The starting design is a nanobody (VHH) modelled against a DUF6455 domain-containing protein from Roseobacteraceae, where it sits on a largely helical surface.

Target sequence: MTDRTKTRRHAALLDGAARRAGVDLQEAAIAGALPFEGIGEAMQRCMACDDPDACARWQDSVCGVLPAGADGLPGFCRNRSLMAELGRQGG

Starting nanobody: QVQLQESGGGLVQAGGSLRLSCAASGSDIRNLLAGWYRQAPGKQREFVAISLRERTRDAGSVKGRFTISRDNAKNTVYLQMNSLEPEDTAVYYCNVLEYFLIYWGQGTQVTVSA

Predicted structure:
């Protein structure tokens, strides 16, 4: 998998997980809820994740926003805490 | 991957104006978060402004004197700086978020003399 392909895949996984938790990361940044650096850190955590295939399978099984918000994200997701924080702020 | 080149910096007297440009290549930035940060000697890098499409947000430290804007046809982001003060002296960096990764330009020096 090329570096661009891996980056695009993890960006899609990060965005997909965030949206299922009721979070749009770019909107959070423009609204002032998340600094630029926080999004970059979230992406680095996602790219270091050991379970991208499990995340993809989980997302395929879920449509729309989770009723439980970030609490419904898989336990392996390294961004669960961030999504919970952003969901409380406006989410 | 996106590449960014800042220009428009220089020496200006207090009360003056400058317009910084950030030309992007390698990717279309019209739908990406883009912004400006600055770093004065001995200080931490400081948020100045960000834009997402037609929406913008400025740091309170610039007090509405600075305006971020875009020209999508030129794939370029601008920072209009008015009523410049010596405290605005810094290296100004543009940045863009692509695939949630942050890309930075090399920076352009702005020096405001009393």

Residues are numbered sequentially along each chain, not by an antibody convention. All structures and changes in binding described here are computed, and none is measured.

The binder's CDR3 lays F100 among target residues A11, L14, D15, L25, I39 and M43, with Y99, L101 and I102 alongside. Target F36 is ringed by binder side chains that include L33, Y37, I50 and L97. In CDR2, L52 leans on target Q26 and I30, while R53 and R55 form salt bridges with target E27. In CDR1, the backbone of L33 hydrogen-bonds to target Q26.

Each mutant carries substitutions in the binder and is compared with the parent sequence, the best design up to that point. Only a predicted improvement replaces the parent.

The binder is altered by L33Y+G35A, and its predicted grip on the target is greatly loosened. In the parent, L33 fits against target Q26 and F36, while G35, also in CDR1, only grazes F36. The mutant cannot be placed on the target with confidence. Both substitutions add bulk near F36, so crowding is a possible cause, although neither is tested alone.

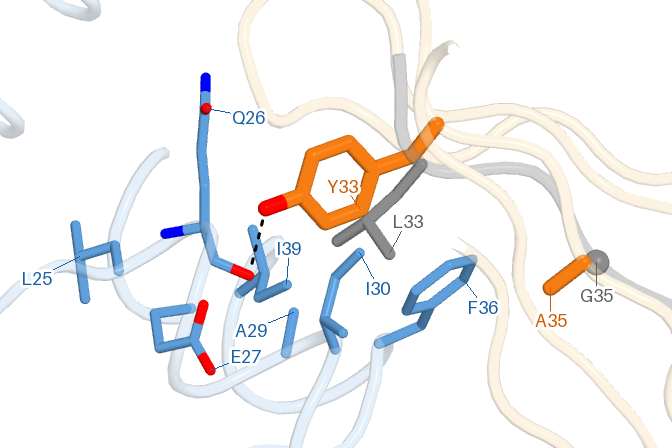
L33Y+G35A near target Q26, I30 and F36, with old side chains in gray, new ones in orange and target residues in blue. In every panel, a dashed line is a polar contact in that particular model; a bond that most other predictions lack is treated as absent in the text.

Mutant L33I+R57W is predicted to be strongly affinity-lowering. Isoleucine keeps position 33 hydrophobic but moves its branch point toward the backbone. Tryptophan replaces a CDR2 arginine that hydrogen-bonds to the backbone of target A29 and I30 and touches G32. No reliable complex emerges, so contacts cannot show which substitution is responsible.

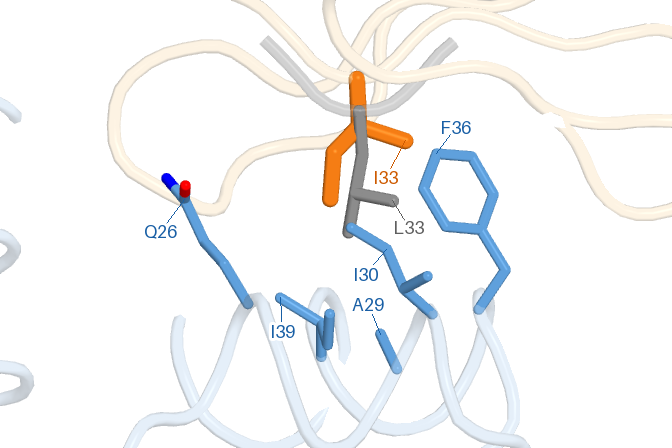
L33I beside target Q26, I30 and F36.

For L52I+Y99S, predicted affinity falls relative to the parent sequence. I52 still meets target I30 but leaves Q26, and the backbone hydrogen bond from binder L33 to Q26 disappears. Y99 lies along target T7, R8 and A11 and hydrogen-bonds to R8, whereas the short serine hardly reaches the surface. Either loss could contribute.

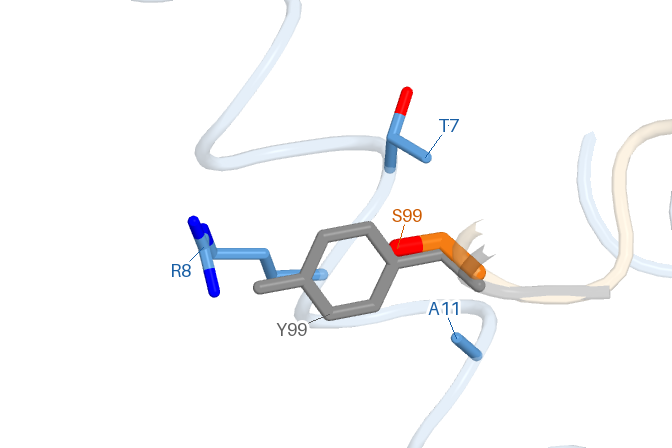
Y99S opposite target T7, R8 and A11.

With L33N+F100Y, the binder appears in the model to bind less tightly. N33 stays against target F36 and hydrogen-bonds to Q26. Y100 hydrogen-bonds to target D15 and Q26 but leaves L25, and new salt bridges form elsewhere, to target D24 and R4. These polar gains bring no net benefit, perhaps because an amide is a poorer partner than leucine for the ring of F36.

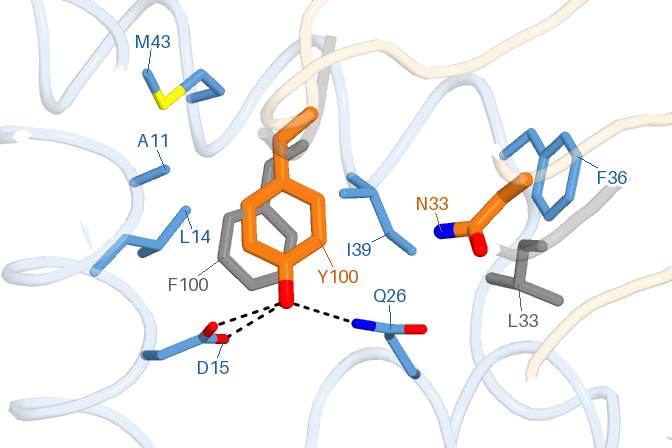
L33N+F100Y among target L14, D15, Q26, F36 and M43.

When it comes to F100Y alone, predicted binding stays about where it was. The ring retains all of phenylalanine's neighbours, and its hydroxyl adds a hydrogen bond to target D15. That bond may only repay the cost of taking the polar groups out of water. The parent is kept, and the result points to L33N as the likelier liability in the preceding pair.

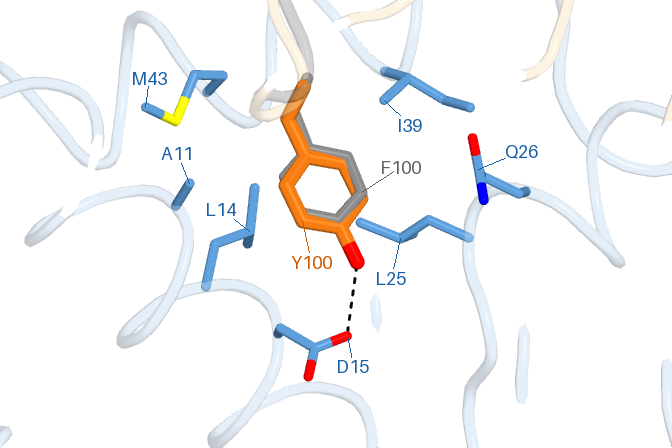
F100Y surrounded by target A11, L14, D15, L25, I39 and M43.

Should L52T be adopted, the target is expected to be held more weakly. Like isoleucine at this position, threonine keeps target I30 but gives up Q26, and binder L33 again loses its backbone hydrogen bond to Q26. Binder R57 also parts from target G32. This single substitution suggests that a side chain branched next to the backbone lacks the reach or shape to support Q26.

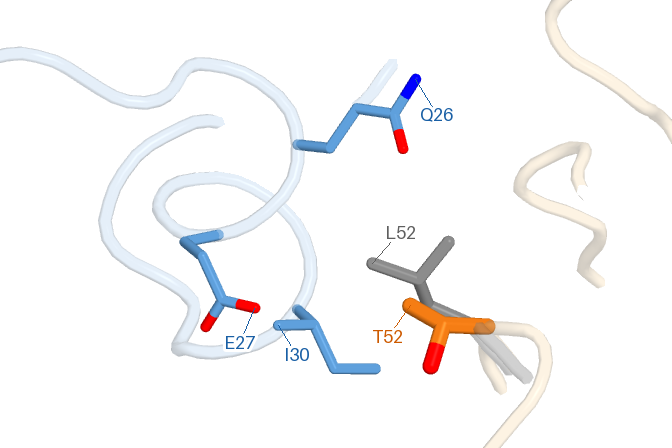
L52T next to target Q26, E27 and I30.

Altering the binder by A34V+F100Y leaves its predicted grip essentially as it was. Position 34 in CDR1 makes only glancing contact with target F36, whether as alanine or valine. Y100 repeats its hydrogen bond to target D15, and binder L97 picks up Q26. The extra bulk at 34 seems to find little to engage, and neither substitution is retained.

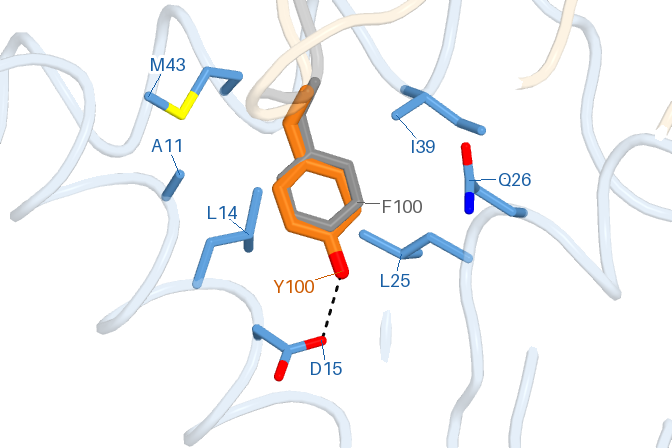
F100Y, from the A34V+F100Y mutant, with target L14, D15, I39 and M43.

The computed effect of L33N+R55L is sharply affinity-lowering. Asparagine again puts a polar group where leucine meets target F36. Leucine at 55 cannot reproduce the arginine's salt bridge with target E27, even if it might suit neighbouring I30. The complex is too uncertain to inspect, so a combined loss of nonpolar contact and charge pairing remains a conjecture.

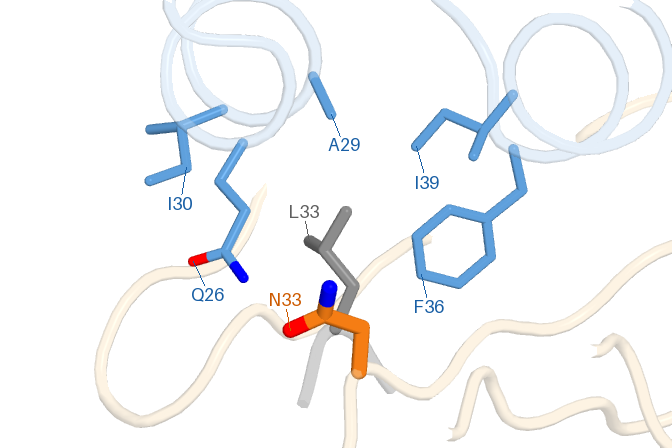
L33N near target Q26, I30 and F36.

For F100S, modelled affinity drops below that of the parent sequence. Serine touches target A11 and L14 and hydrogen-bonds to the backbone of D15, but cannot reach L25, I39 or M43. Its neighbours slip too: binder Y99 lies less closely against target T7 and R8, and L101 leaves M43. The aromatic ring probably both fills this hollow and steadies the loop around it.

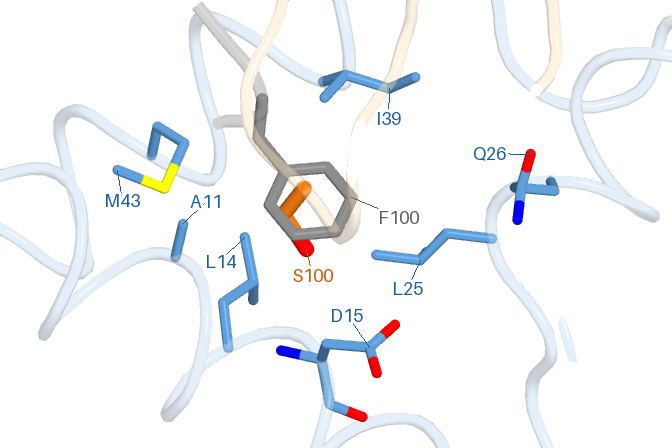
F100S amid target A11, L14, D15, L25, I39 and M43.

With I102G, the binder is predicted to bind about as tightly as before. I102 in CDR3 rests against target F36, E37 and G40, while glycine makes no lasting contact, and binder L101 also loses target M47. A side chain can evidently touch the target yet contribute little on balance. The parent stays unchanged.

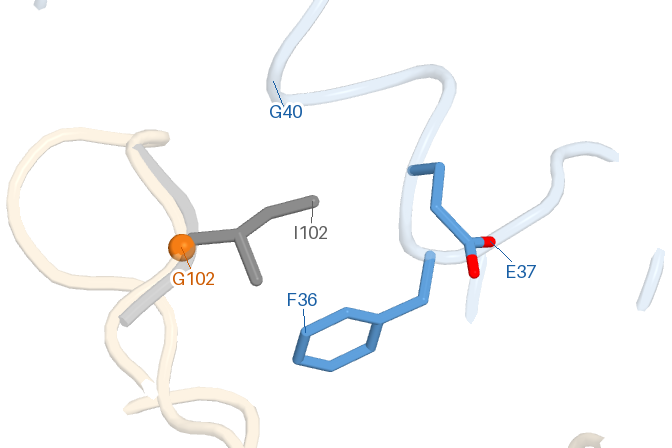
I102G beside target F36, E37 and G40.

As for R53Y+L97N, predicted binding gets worse. Tyrosine forfeits the salt bridge with target E27 and finds no stable partner. N97 remains against target F36 and I39 and adds a hydrogen bond to Q26, but binder Y99 and L101 lose some of their hold. The missing charge and the polar amide on a hydrophobic patch are both plausible causes.

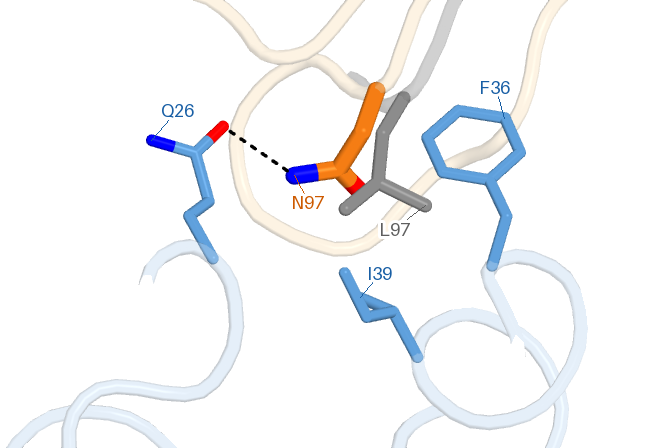
L97N with target Q26, F36 and I39.

Should I50L+Y99Q be adopted, the target is predicted to be held more tightly. L50 keeps target F36 and releases I30. Q99 covers target T7, R8 and A11 as tyrosine does, though without the hydrogen bond to R8. Binder L97 gains target Q26, while L101 loses M47. These contacts do not readily explain the improvement, and neither substitution can be credited alone. Both enter the parent sequence.

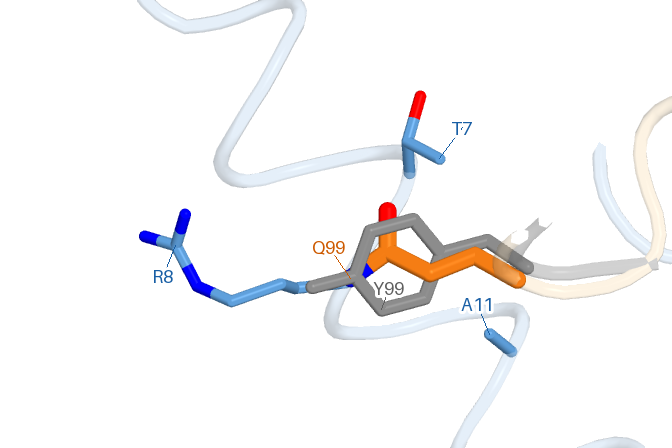
Y99Q along target T7, R8 and A11.

The binder is next altered by L32K, and its computed grip is tightened. Leucine and lysine alike barely brush target Q26 from this CDR1 position, so direct contact offers no explanation. Lysine may be better suited to an exposed site, or may be attracted at a distance by acidic target residues such as E27. K32 is carried forward.

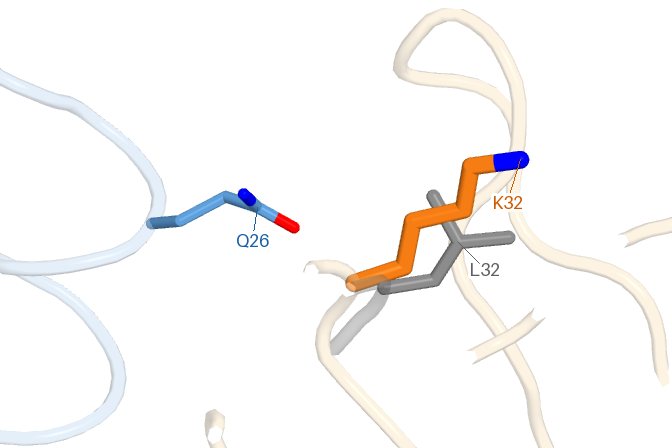
L32K near target Q26.

Mutant R55K is predicted to be roughly affinity-preserving. Lysine maintains both the salt bridge with target E27 and the contact with I30. The position seems to call for a positive charge on a long aliphatic stem, which either residue supplies. The parent keeps R55.

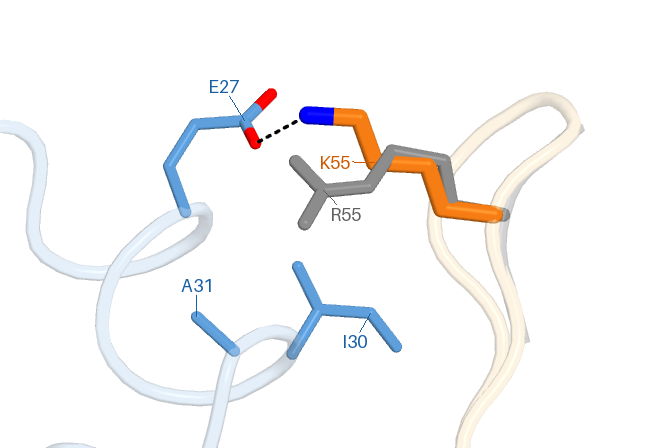
R55K beside target E27, I30 and A31.

For L50I+F100N, predicted affinity declines relative to the parent sequence. The return to isoleucine at 50 restores contact with target I30. N100 hydrogen-bonds to target D15 and touches L14, I39 and M43, but loses A11 and L25, while binder I102 withdraws from E37 and G40. An underfilled hollow would agree with the serine result, although the reversion at 50 may share the cost.

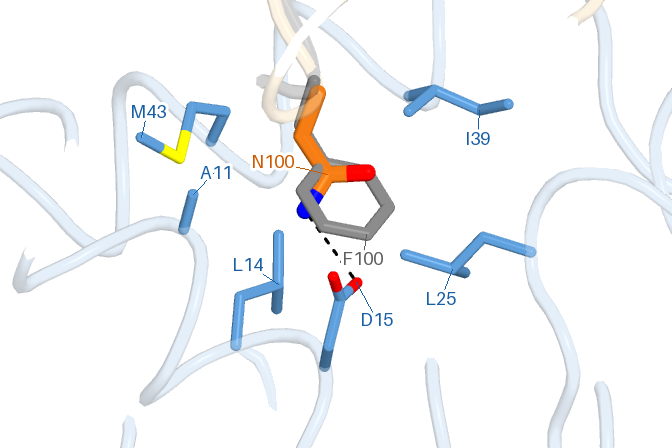
F100N among target A11, L14, D15, L25, I39 and M43.

With L52M+L101A, the modelled binder appears to bind far less tightly. Methionine meets target Q26, E27 and I30, just as leucine does in the current parent. Alanine at 101 gives up target M43, and a backbone hydrogen bond from binder N31 to Q26 is lost. Uncovering M43 is a reasonable suspect, but the more flexible methionine at 52 cannot be cleared.

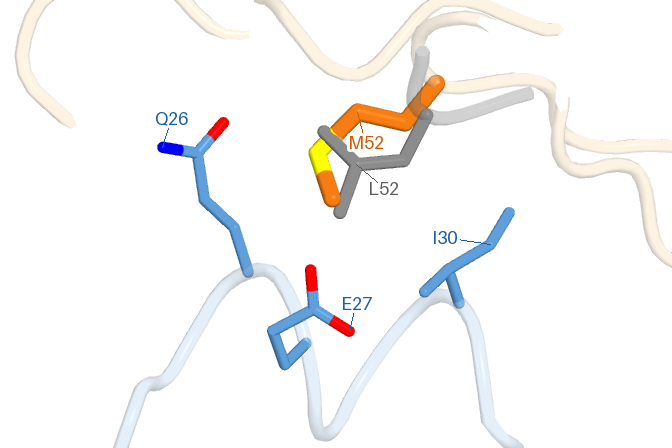
L52M against target Q26, E27 and I30.

When it comes to L33I+F100Y, predicted binding gets better. I33 keeps the backbone hydrogen bond to target Q26 and the contacts with Q26 and F36, shedding one that leucine makes with I30 in this parent. Y100 fills its hollow and hydrogen-bonds to target D15. Both substitutions join the parent sequence.

F100Y alone makes little difference in the starting design, so the gain may come from I33, from the pairing or from the changed background. The earlier loss with L33I+R57W now looks more likely to reflect the tryptophan, though that background also differs.

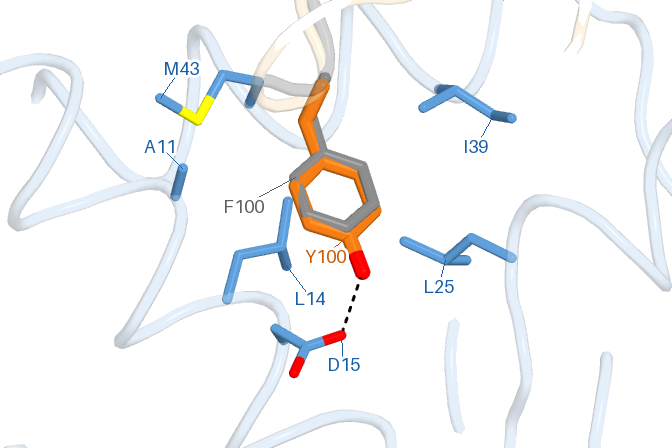
F100Y, from the L33I+F100Y mutant, with target A11, D15, L25 and M43.

Should R57I be adopted, the target is expected to be held about equally tightly. Isoleucine preserves contact with target I30 but loses G32 and the hydrogen bonds to the backbone of A29 and I30. Those bonds apparently add little, perhaps because water can replace them. The parent retains R57.

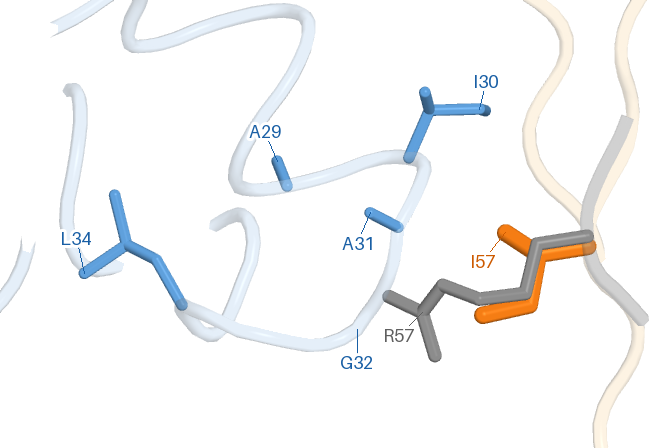
R57I near target A29, I30 and G32.

Altering the binder by R53L+L97Y loosens its predicted grip. L53 makes no persistent contact in place of the salt bridge with target E27. Y97 keeps target F36 and I39, trades Q26 for G40, and hydrogen-bonds to the backbone of F36 and G40. Both mutants lacking R53 fare worse, which suggests that its charge matters, but both also replace L97, so the effects cannot be separated.

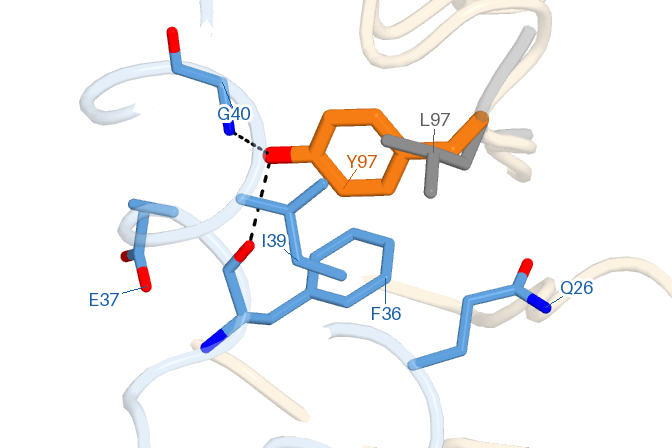
L97Y among target Q26, F36, I39 and G40.

The best design overall is L32K+L33I+I50L+Y99Q+F100Y. It is predicted to bind far better than the starting nanobody, and its interface is modelled with confidence.

Final sequence: QVQLQESGGGLVQAGGSLRLSCAASGSDIRNKIAGWYRQAPGKQREFVALSLRERTRDAGSVKGRFTISRDNAKNTVYLQMNSLEPEDTAVYYCNVLEQYLIYWGQGTQVTVSA

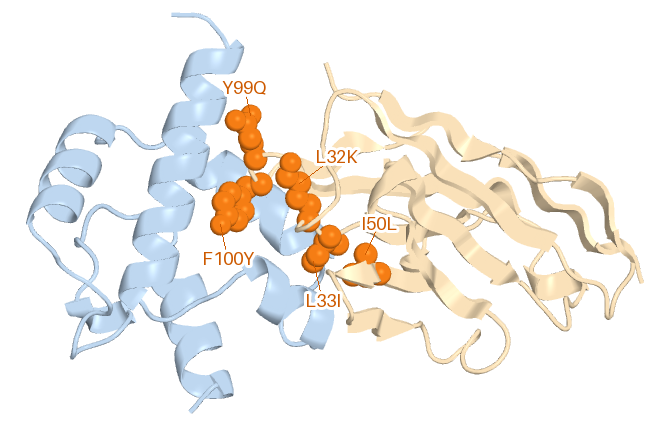
The final complex, with the target in pale blue, the binder in pale orange and side chains that differ from the start as orange spheres.

Against this target, the predictions favor an aromatic ring at binder position 100, either phenylalanine or tyrosine, filling the hollow around target L14, L25, I39 and M43. They favor aliphatic cover for target F36, supplied in the best design by I33, L50 and L97 alongside framework Y37. Leucine is preferred at 52, supporting target Q26 and its hydrogen bonds to the CDR1 backbone. On evidence from paired substitutions, L101 is worth keeping against target M43, and glutamine suits position 99. Positive charge is favored opposite target E27, with arginine at 53 and arginine or lysine at 55, and lysine also helps at 32. Position 57 tolerates isoleucine and position 102 tolerates glycine.

The predictions disfavor small polar residues at 100 and β-branched ones at 52. With less certainty, they also disfavor asparagine or tyrosine at 33 and 97, tryptophan at 57, and removal of the charges facing target E27. An added hydrogen bond is not in itself predicted to help, least of all where it displaces a well-fitted hydrophobic side chain.